# Mutating a nanobody against a fructose-specific phosphotransferase IIA component

The target is a fructose-specific phosphotransferase enzyme IIA component from unclassified Erysipelotrichaceae, possibly one domain of it.

Target: MYEIVIASHGPMAEGMKKSVGMFSDKTDHIHTICLDEQGIDAFEKSVAALIQVIRNEHTLVLCDIGFATPFNVFARHMEDFNKDIEIIAGVNLPALLEAVILQEQATVAQVADNLKHTIQAVSLREQLAANGRSDDE

Starting nanobody: EVQLVESGGGLVQAGESLRLSCAASGSLFNVLMEGWYRQPPGKQREGVAAITFNGVTTYAESVKGRFAISKANAKNTVYLQMNSLRPEDTAVYYCKVIVEKKEYWGQGTQVTVSS

Here is the predicted structure of the unmutated complex.
């Protein structure tokens, strides 16, 4: 069992939590933190406050952009967590949904390792060129 | 409406193998996860193996390398290949399927491993 944090520039994190709610009712362990016009100091205070709530849990942090402010703030606070923390950037809805459905079955390390391979664009042109078997229909 | 039916359980000796099957008795749409869980005697139900819609497979550490989850290209059937069985694998095994906003559970099949 791990907590999920979505961290983004602007309201993307909140939108992603709402969107995954269309697939699953199990959203109580999803936290969102958005960097907005209040600036970096307000964002870092929000991160610090969230850590006080969840630091005794395993944590998966899903960021929008690697090495940008949300990512870097969580990276600088990794030692404030008392259990395992994984930080992955480039989050999309499929990655978030996978993290949610595995939340009670997989370790945060297992999920983080798999997300590095599943955060990928899908191209219809490439799917058609693969002479695709369409098993999904 | 949809029912999941497990089969393939039974009594085996340590070191032997079993293959569990789970078949759906109805149409499933937008499947997000197919998995196997087990409940050992006197313990809580625990996850064993899962396949997600992204094609990711996961295993509990206690079964990694010995168990394999797979699904047939035919619809609505998922398998658990259990090799090198141990007495601690004794449990009721349940299949689970997650779709949008809904979970389905099978009725369970008993696996008993004698030493």
């Amino acid at each position: 069992m791990y907590e999920i944090v979505i961290a983004s520039h602007g309201p993307m994190a909140e939108g992603m939590k709402k969107s995954v709610g269309m697939f699953s009712d199990k959203t109580d362990h999803i936290h969102t933190i958005c960097l907005d016009e209040q600036g970096i100091d307000a964002f870092e205070k929000s991160v610090a406050a969230l850590i006080q709530v969840i630091r005794n849990e395993h944590t998966l942090v899903l960021c929008d952009i690697g090495f940008a402010t949300p990512f870097n703030v969580f990276a600088r606070h990794m030692e404030d967590f008392n259990k395992d923390i994984e930080i992955i950037a480039g989050v999309n809805l499929p990655a978030l949904l996978e993290a949610v459905i595995l939340q009670e079955q997989a370790t945060v390390a297992q999920v983080a390792d798999n997300l590095k391979h599943t955060i990928q664009a899908v191209s219809l042109r490439e799917q058609l060129a693969a002479n695709g078997r369409s098993d999904d229909e | 409406e949809v029912q999941l039916v497990e089969s393939g359980g039974g009594l085996v000796q340590a070191g032997e193998s079993l293959r569990l099957s789970c078949a759906a008795s109805g149409s499933l749409f937008n499947v997000l996860m197919e998995g196997w869980y087990r409940q050992p005697p006197g313990k809580q139900r625990e996850g064993v193996a899962a396949i997600t819609f992204n094609g990711v497979t996961t295993y509990a550490e206690s079964v990694k390398g010995r168990f394999a989850i797979s699904k047939a290209n035919a619809k609505n059937t998922v398998y658990l290949q259990m090799n090198s069985l141990r007495p601690e694998d004794t449990a009721v095994y349940y299949c689970k399927v997650i779709v949008e906003k809904k979970e389905y559970w099978g009725q369970g099949t008993q696996v008993t491993v004698s030493s």

The site combines two target segments: G21 to K26, where a helix runs into a loop, and a mostly helical stretch from P94 to T118. Hydrophobic F23, L97, I101 and L102 sit alongside charged D25, K26 and E98. The nanobody meets them mainly through its three binding loops, CDR1 to CDR3. Numbering is sequential along each chain, without an antibody scheme.

Every structure and binding effect here is a computer prediction rather than a measurement. Each variant is compared with the template, the best design so far.

## K to R at position 101

Binder K101, in CDR3, hydrogen-bonds to the backbone of target G21 and F23, lies against M22, F23 and D25, and forms a salt bridge with D25. The mutation is predicted to be neutral, and the template stays. Arginine loses D25 but keeps the backbone bonds, which may matter more.

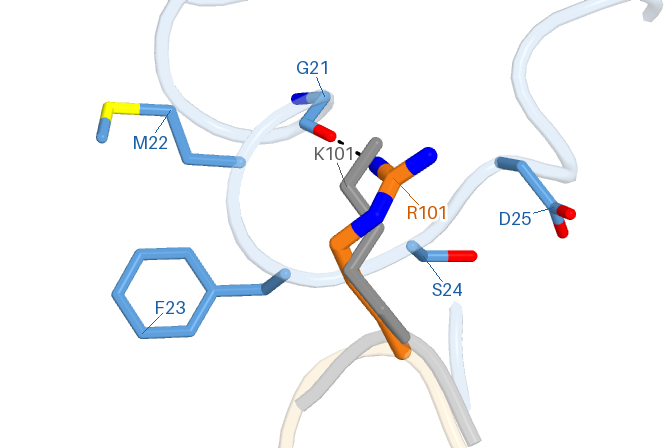
K to R at position 101 near target G21 to D25, with the old side chain gray, the new one orange and target residues blue. Only one of the repeated predictions is pictured each time, with dashes for its possible hydrogen bonds; the description keeps to bonds found in a majority of the models.

## L to E at position 32

In CDR1, binder L32 rests against target F23 and L97. Glutamate is predicted to weaken binding severely and is rejected. The model finds no reliable placement for this variant, plausibly because burying a charge against hydrophobic side chains is costly.

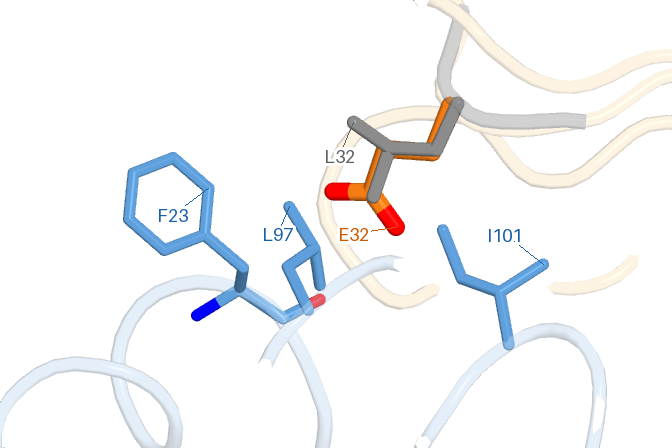
L to E at position 32, with target F23, L97 and I101.

## F to L at position 53, V to Y at 56, Y to T at 59

All three lie in CDR2. Binder F53 covers target P94, L97, E98 and I101, V56 contacts E98 and N114, and Y59 grazes Q110. This variant is far less likely to bind, by the model, and is dropped. No trustworthy structure emerges. Shrinking position 53 or enlarging 56 could spoil the fit, but the mutations cannot be separated.

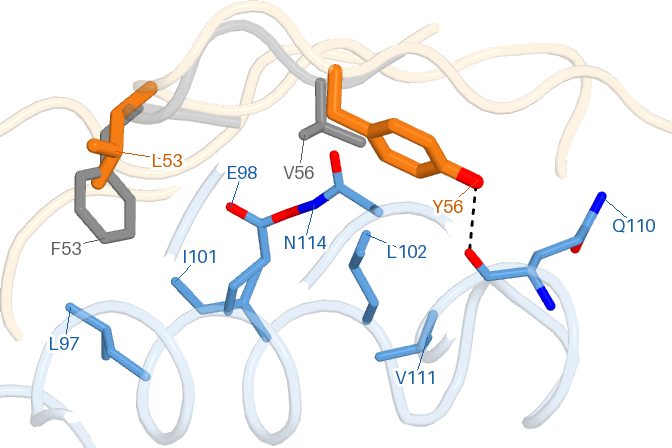
The mutations at 53 and 56, with target residues including L97, E98, I101 and N114.

## Y to R at position 59

Binder Y59 only brushes target Q110. Arginine is predicted to be tolerated, without displacing the template. Its hydrogen bond to Q110 uses the binder's backbone, so the side chain probably matters little.

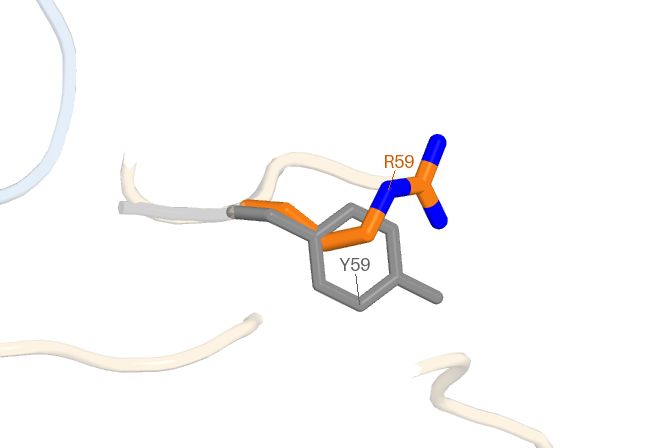
Y to R at position 59, with no target residue near enough to draw.

## E to P at position 100

Binder E100, in CDR3, lies against target F23. Proline is predicted to improve binding, and this variant becomes the template. The F23 contact persists, while binder L32 gains target I101 and binder K101 stops packing against F23. Proline may help by stiffening the loop and removing a charge beside an aromatic ring.

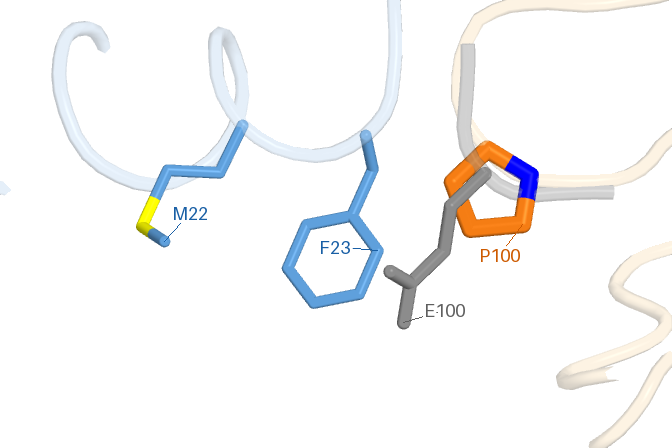
E to P at position 100, with target M22 and F23.

## T to F at position 52, V to R at 56

In CDR2, binder T52 hydrogen-bonds to target E98 and contacts I101 and L102, while V56 touches E98, N114 and T118. The pair is predicted to be deleterious and is not kept.

The new R56 forms a salt bridge with target E98 and hydrogen bonds to N114 and T118. However, both the binder's bonds to E98 from positions 52 and 54 disappear, and binder L32 and F53 lose target I101. The larger side chains may push their neighbors out of place.

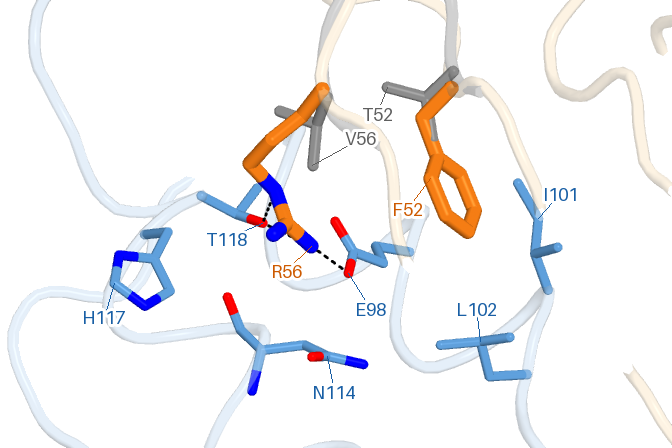
The mutations at 52 and 56, with the old binder overlaid on the new pose, near target E98, I101, L102, N114, H117 and T118.

## L to F at position 32

Binder L32 now touches target F23, L97 and I101. Phenylalanine is predicted to impair binding, so leucine stays. The ring reaches the same residues, leaving the loss unexplained by contacts. Hydrophobicity alone is apparently insufficient, and shape may count too.

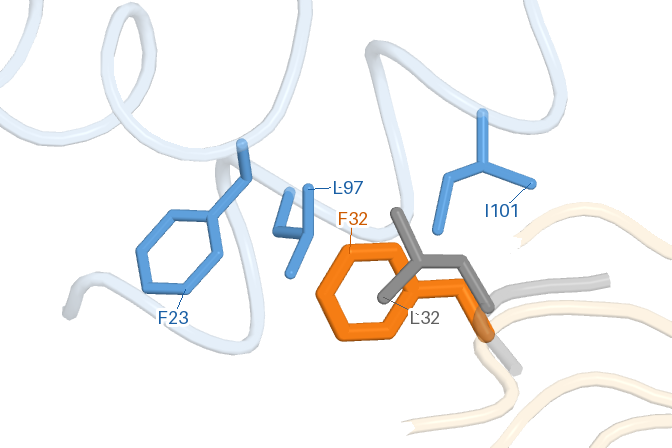
L to F at position 32, with target F23, L97 and I101.

## T to A at position 52, T to I at 57

Binder T52 still bonds to target E98 and meets I101 and L102, whereas T57, also in CDR2, skims N114. Together the mutations are predicted to strengthen binding, and both enter the template.

Alanine gives up the hydrogen bond, and isoleucine makes no lasting target contact. Elsewhere, binder T58 gains target A106, and binder K96 forms a salt bridge with target E104. The nanobody may settle differently, though neither mutation can be credited alone.

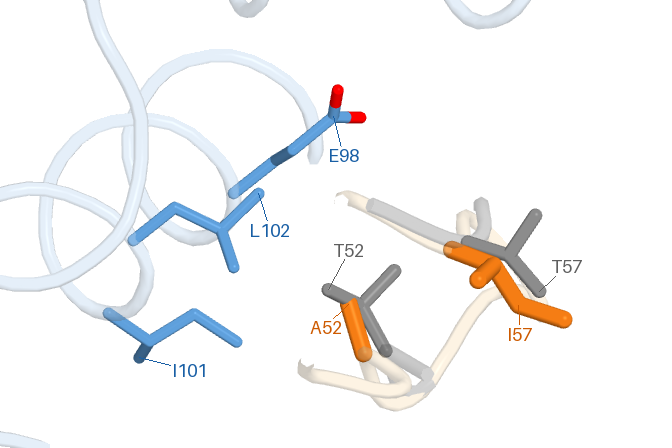
The mutations at 52 and 57, with target E98, I101 and L102.

## T to V at position 58

Binder T58, in CDR2, sits against target A106. With valine, predicted binding is essentially unchanged, so the template stands. This similarly shaped residue contacts target L102 instead, perhaps an even trade.

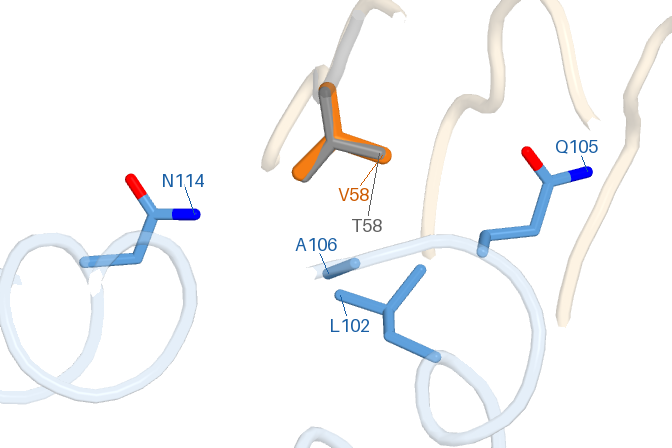
T to V at position 58, with target L102, Q105, A106 and N114.

## P to L at position 100

Binder P100 leans on target F23. The leucine variant is less likely to bind, by the model, and proline is retained. Leucine also reaches F23 and is also uncharged, which suggests that proline's advantage lies in constraining the backbone.

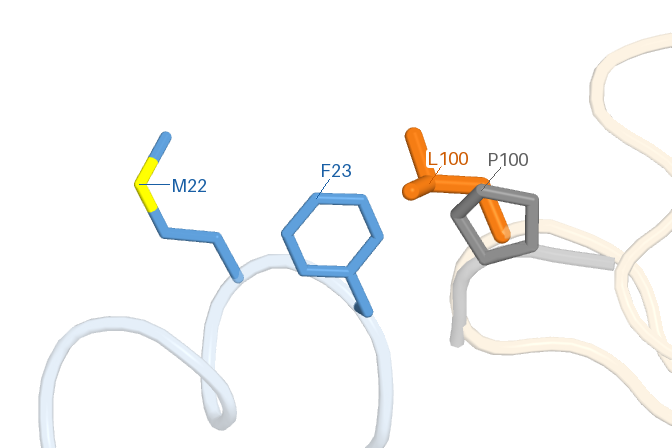
P to L at position 100, with target M22 and F23.

## F to I at position 29

Binder F29, in CDR1, has no persistent target contact. The mutation is predicted to be neutral and is not adopted. Isoleucine likewise stays off the interface, the likely reason that little changes.

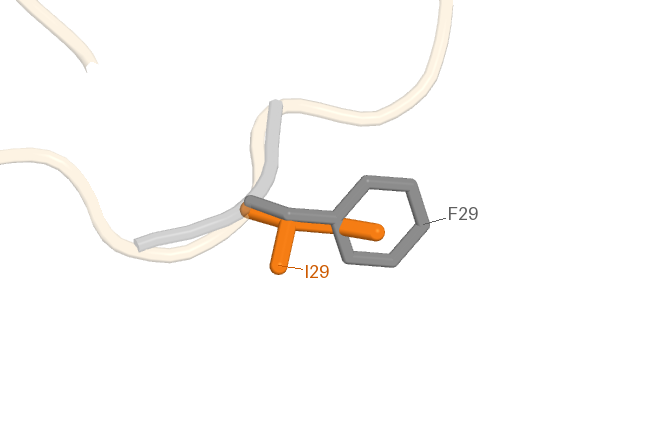
F to I at position 29, with no target residue within drawing range.

## I to R at position 98, P to K at 100

In CDR3, binder I98 lightly touches target I101, and P100 meets F23. The combination is predicted to be highly damaging and is discarded.

Arginine hydrogen-bonds to target S24 and the F23 backbone, but lysine scarcely reaches F23. Binder F53 loses target I101, and the salt bridge to target E104 breaks. Two charges near hydrophobic surface, plus the loss of proline, probably outweigh the new bonds.

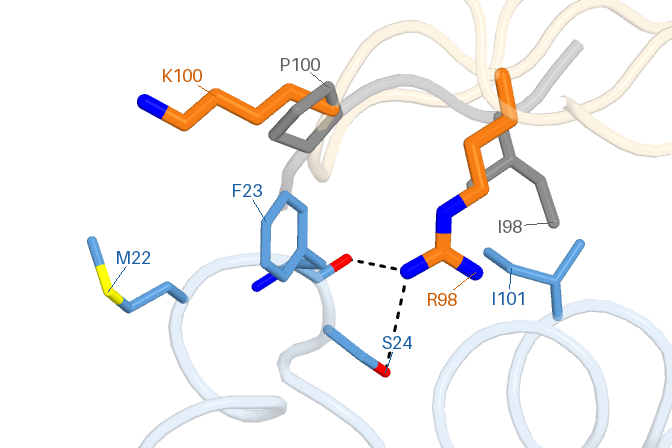
The mutations at 98 and 100, with target M22, F23, S24 and I101.

## V to S at position 56, T to V at 58, V to I at 99

Binder V56 contacts target N114, T58 contacts A106, and V99, in CDR3, grazes F23. The trio is predicted to be beneficial and becomes the template.

Serine hydrogen-bonds to target E98 and N114, valine spans L102, A106 and Q110, and isoleucine remains marginal. The backbone of binder I57 also bonds to N114, although the E104 salt bridge is lost. Since valine alone was neutral, serine is a plausible contributor, but no variant isolates it.

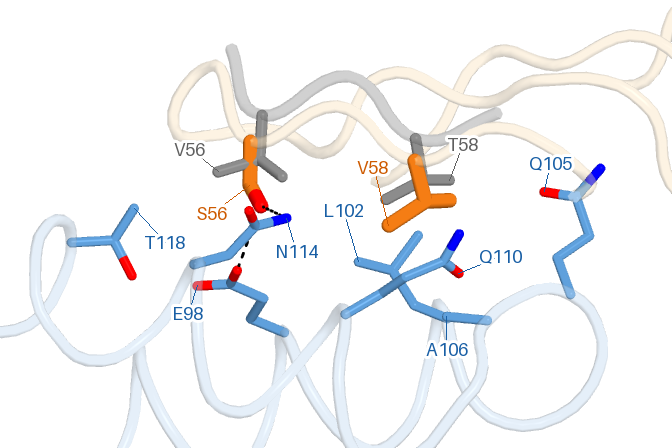
The mutations at 56 and 58, with target residues including E98, L102, A106, Q110 and N114.

## M to L at position 33, N to T at 54

Binder M33, in CDR1, brushes target I101, L102 and Q105. N54, in CDR2, hydrogen-bonds to target E98 and touches T118. The pair is predicted to be tolerated without gain, leaving the template as it is.

Threonine preserves the E98 bond, and leucine fits more closely against target I101 and L102. Binder L32 loses target L97 and S56 loses its N114 bond, so gains and losses may cancel.

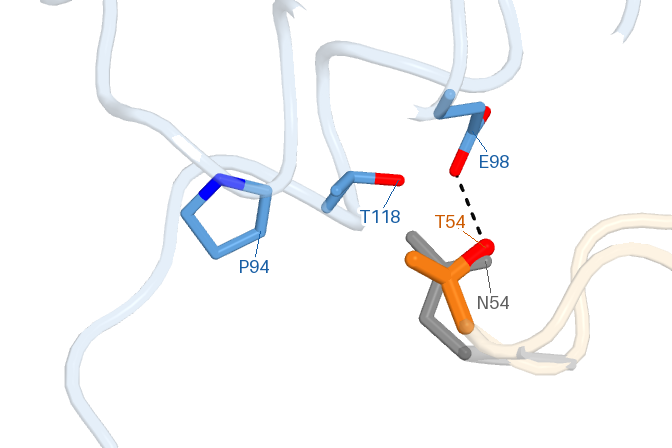
N to T at position 54, with target P94, E98 and T118.

## A to P at position 52, F to L at 53

Binder A52 just reaches target I101 and L102, while F53 covers P94, L97, E98 and I101. These mutations are predicted to impair binding sharply and are rejected.

Proline touches target E98, but leucine holds no stable contact, and binder S56 loses its E98 bond. Both variants with leucine at 53 fare very poorly, suggesting that the ring matters, though proline could also distort CDR2.

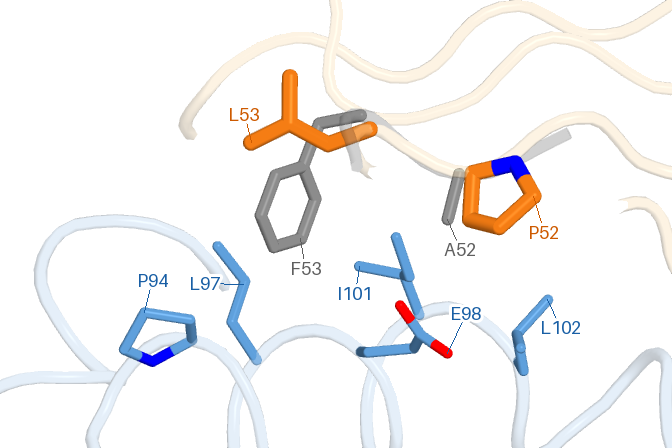
The mutations at 52 and 53, with target P94, L97, E98, I101 and L102.

## V to S at position 58, P to L at 100

Binder V58 lies across target L102, A106 and Q110, and P100 against F23. The model makes this variant much less likely to bind, so the template holds.

Leucine keeps target F23, while serine retains only A106. Leucine at 100 was already unfavorable on an earlier template, and the reduced packing at 58 probably adds to that cost.

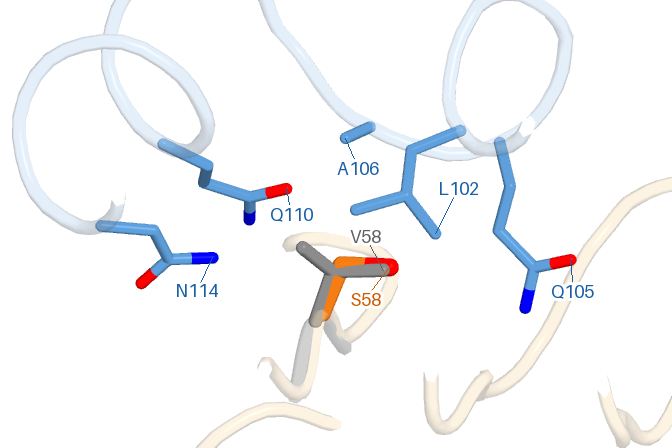
V to S at position 58, with target L102, Q105, A106, Q110 and N114.

## The resulting design

The best design carries A52, S56, I57, V58, I99 and P100. It is predicted to bind far better than the starting nanobody, with moderate confidence in the modelled interface.

Final nanobody: EVQLVESGGGLVQAGESLRLSCAASGSLFNVLMEGWYRQPPGKQREGVAAIAFNGSIVYAESVKGRFAISKANAKNTVYLQMNSLRPEDTAVYYCKVIIPKKEYWGQGTQVTVSS

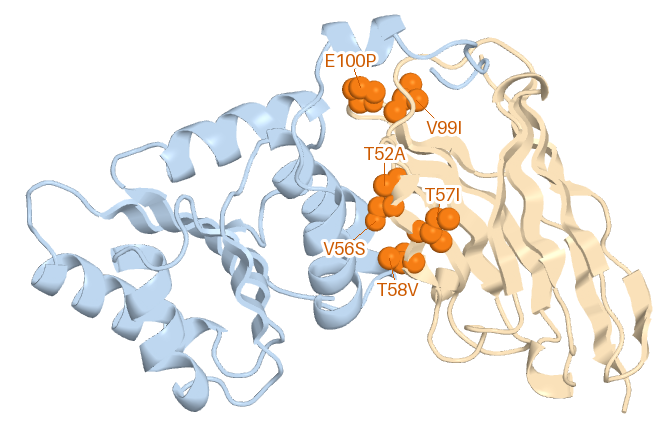
The final complex, with the target pale blue, the binder pale orange and side chains that differ from the start as orange spheres.

## What the predictions favor

The predictions favor hydrophobic cover for target F23, P94, L97 and I101: leucine at binder position 32, probably an aromatic ring at 53, and proline at 100. Binder K101 or R101 supplies backbone hydrogen bonds to target G21 and F23.

In CDR2, compact side chains do best, although this evidence comes mostly from combined mutations. Alanine suits binder position 52, and valine or threonine suits 58. Small polar residues at 54 and 56 offer hydrogen bonds to target E98 and N114. Binder positions 29 and 59 appear permissive.

The predictions argue against charge beside the hydrophobic patch, a ring at binder position 32, bulk at 52 and 56 together, and replacing P100. Extra hydrogen bonds or salt bridges seem a poor exchange when existing packing is lost.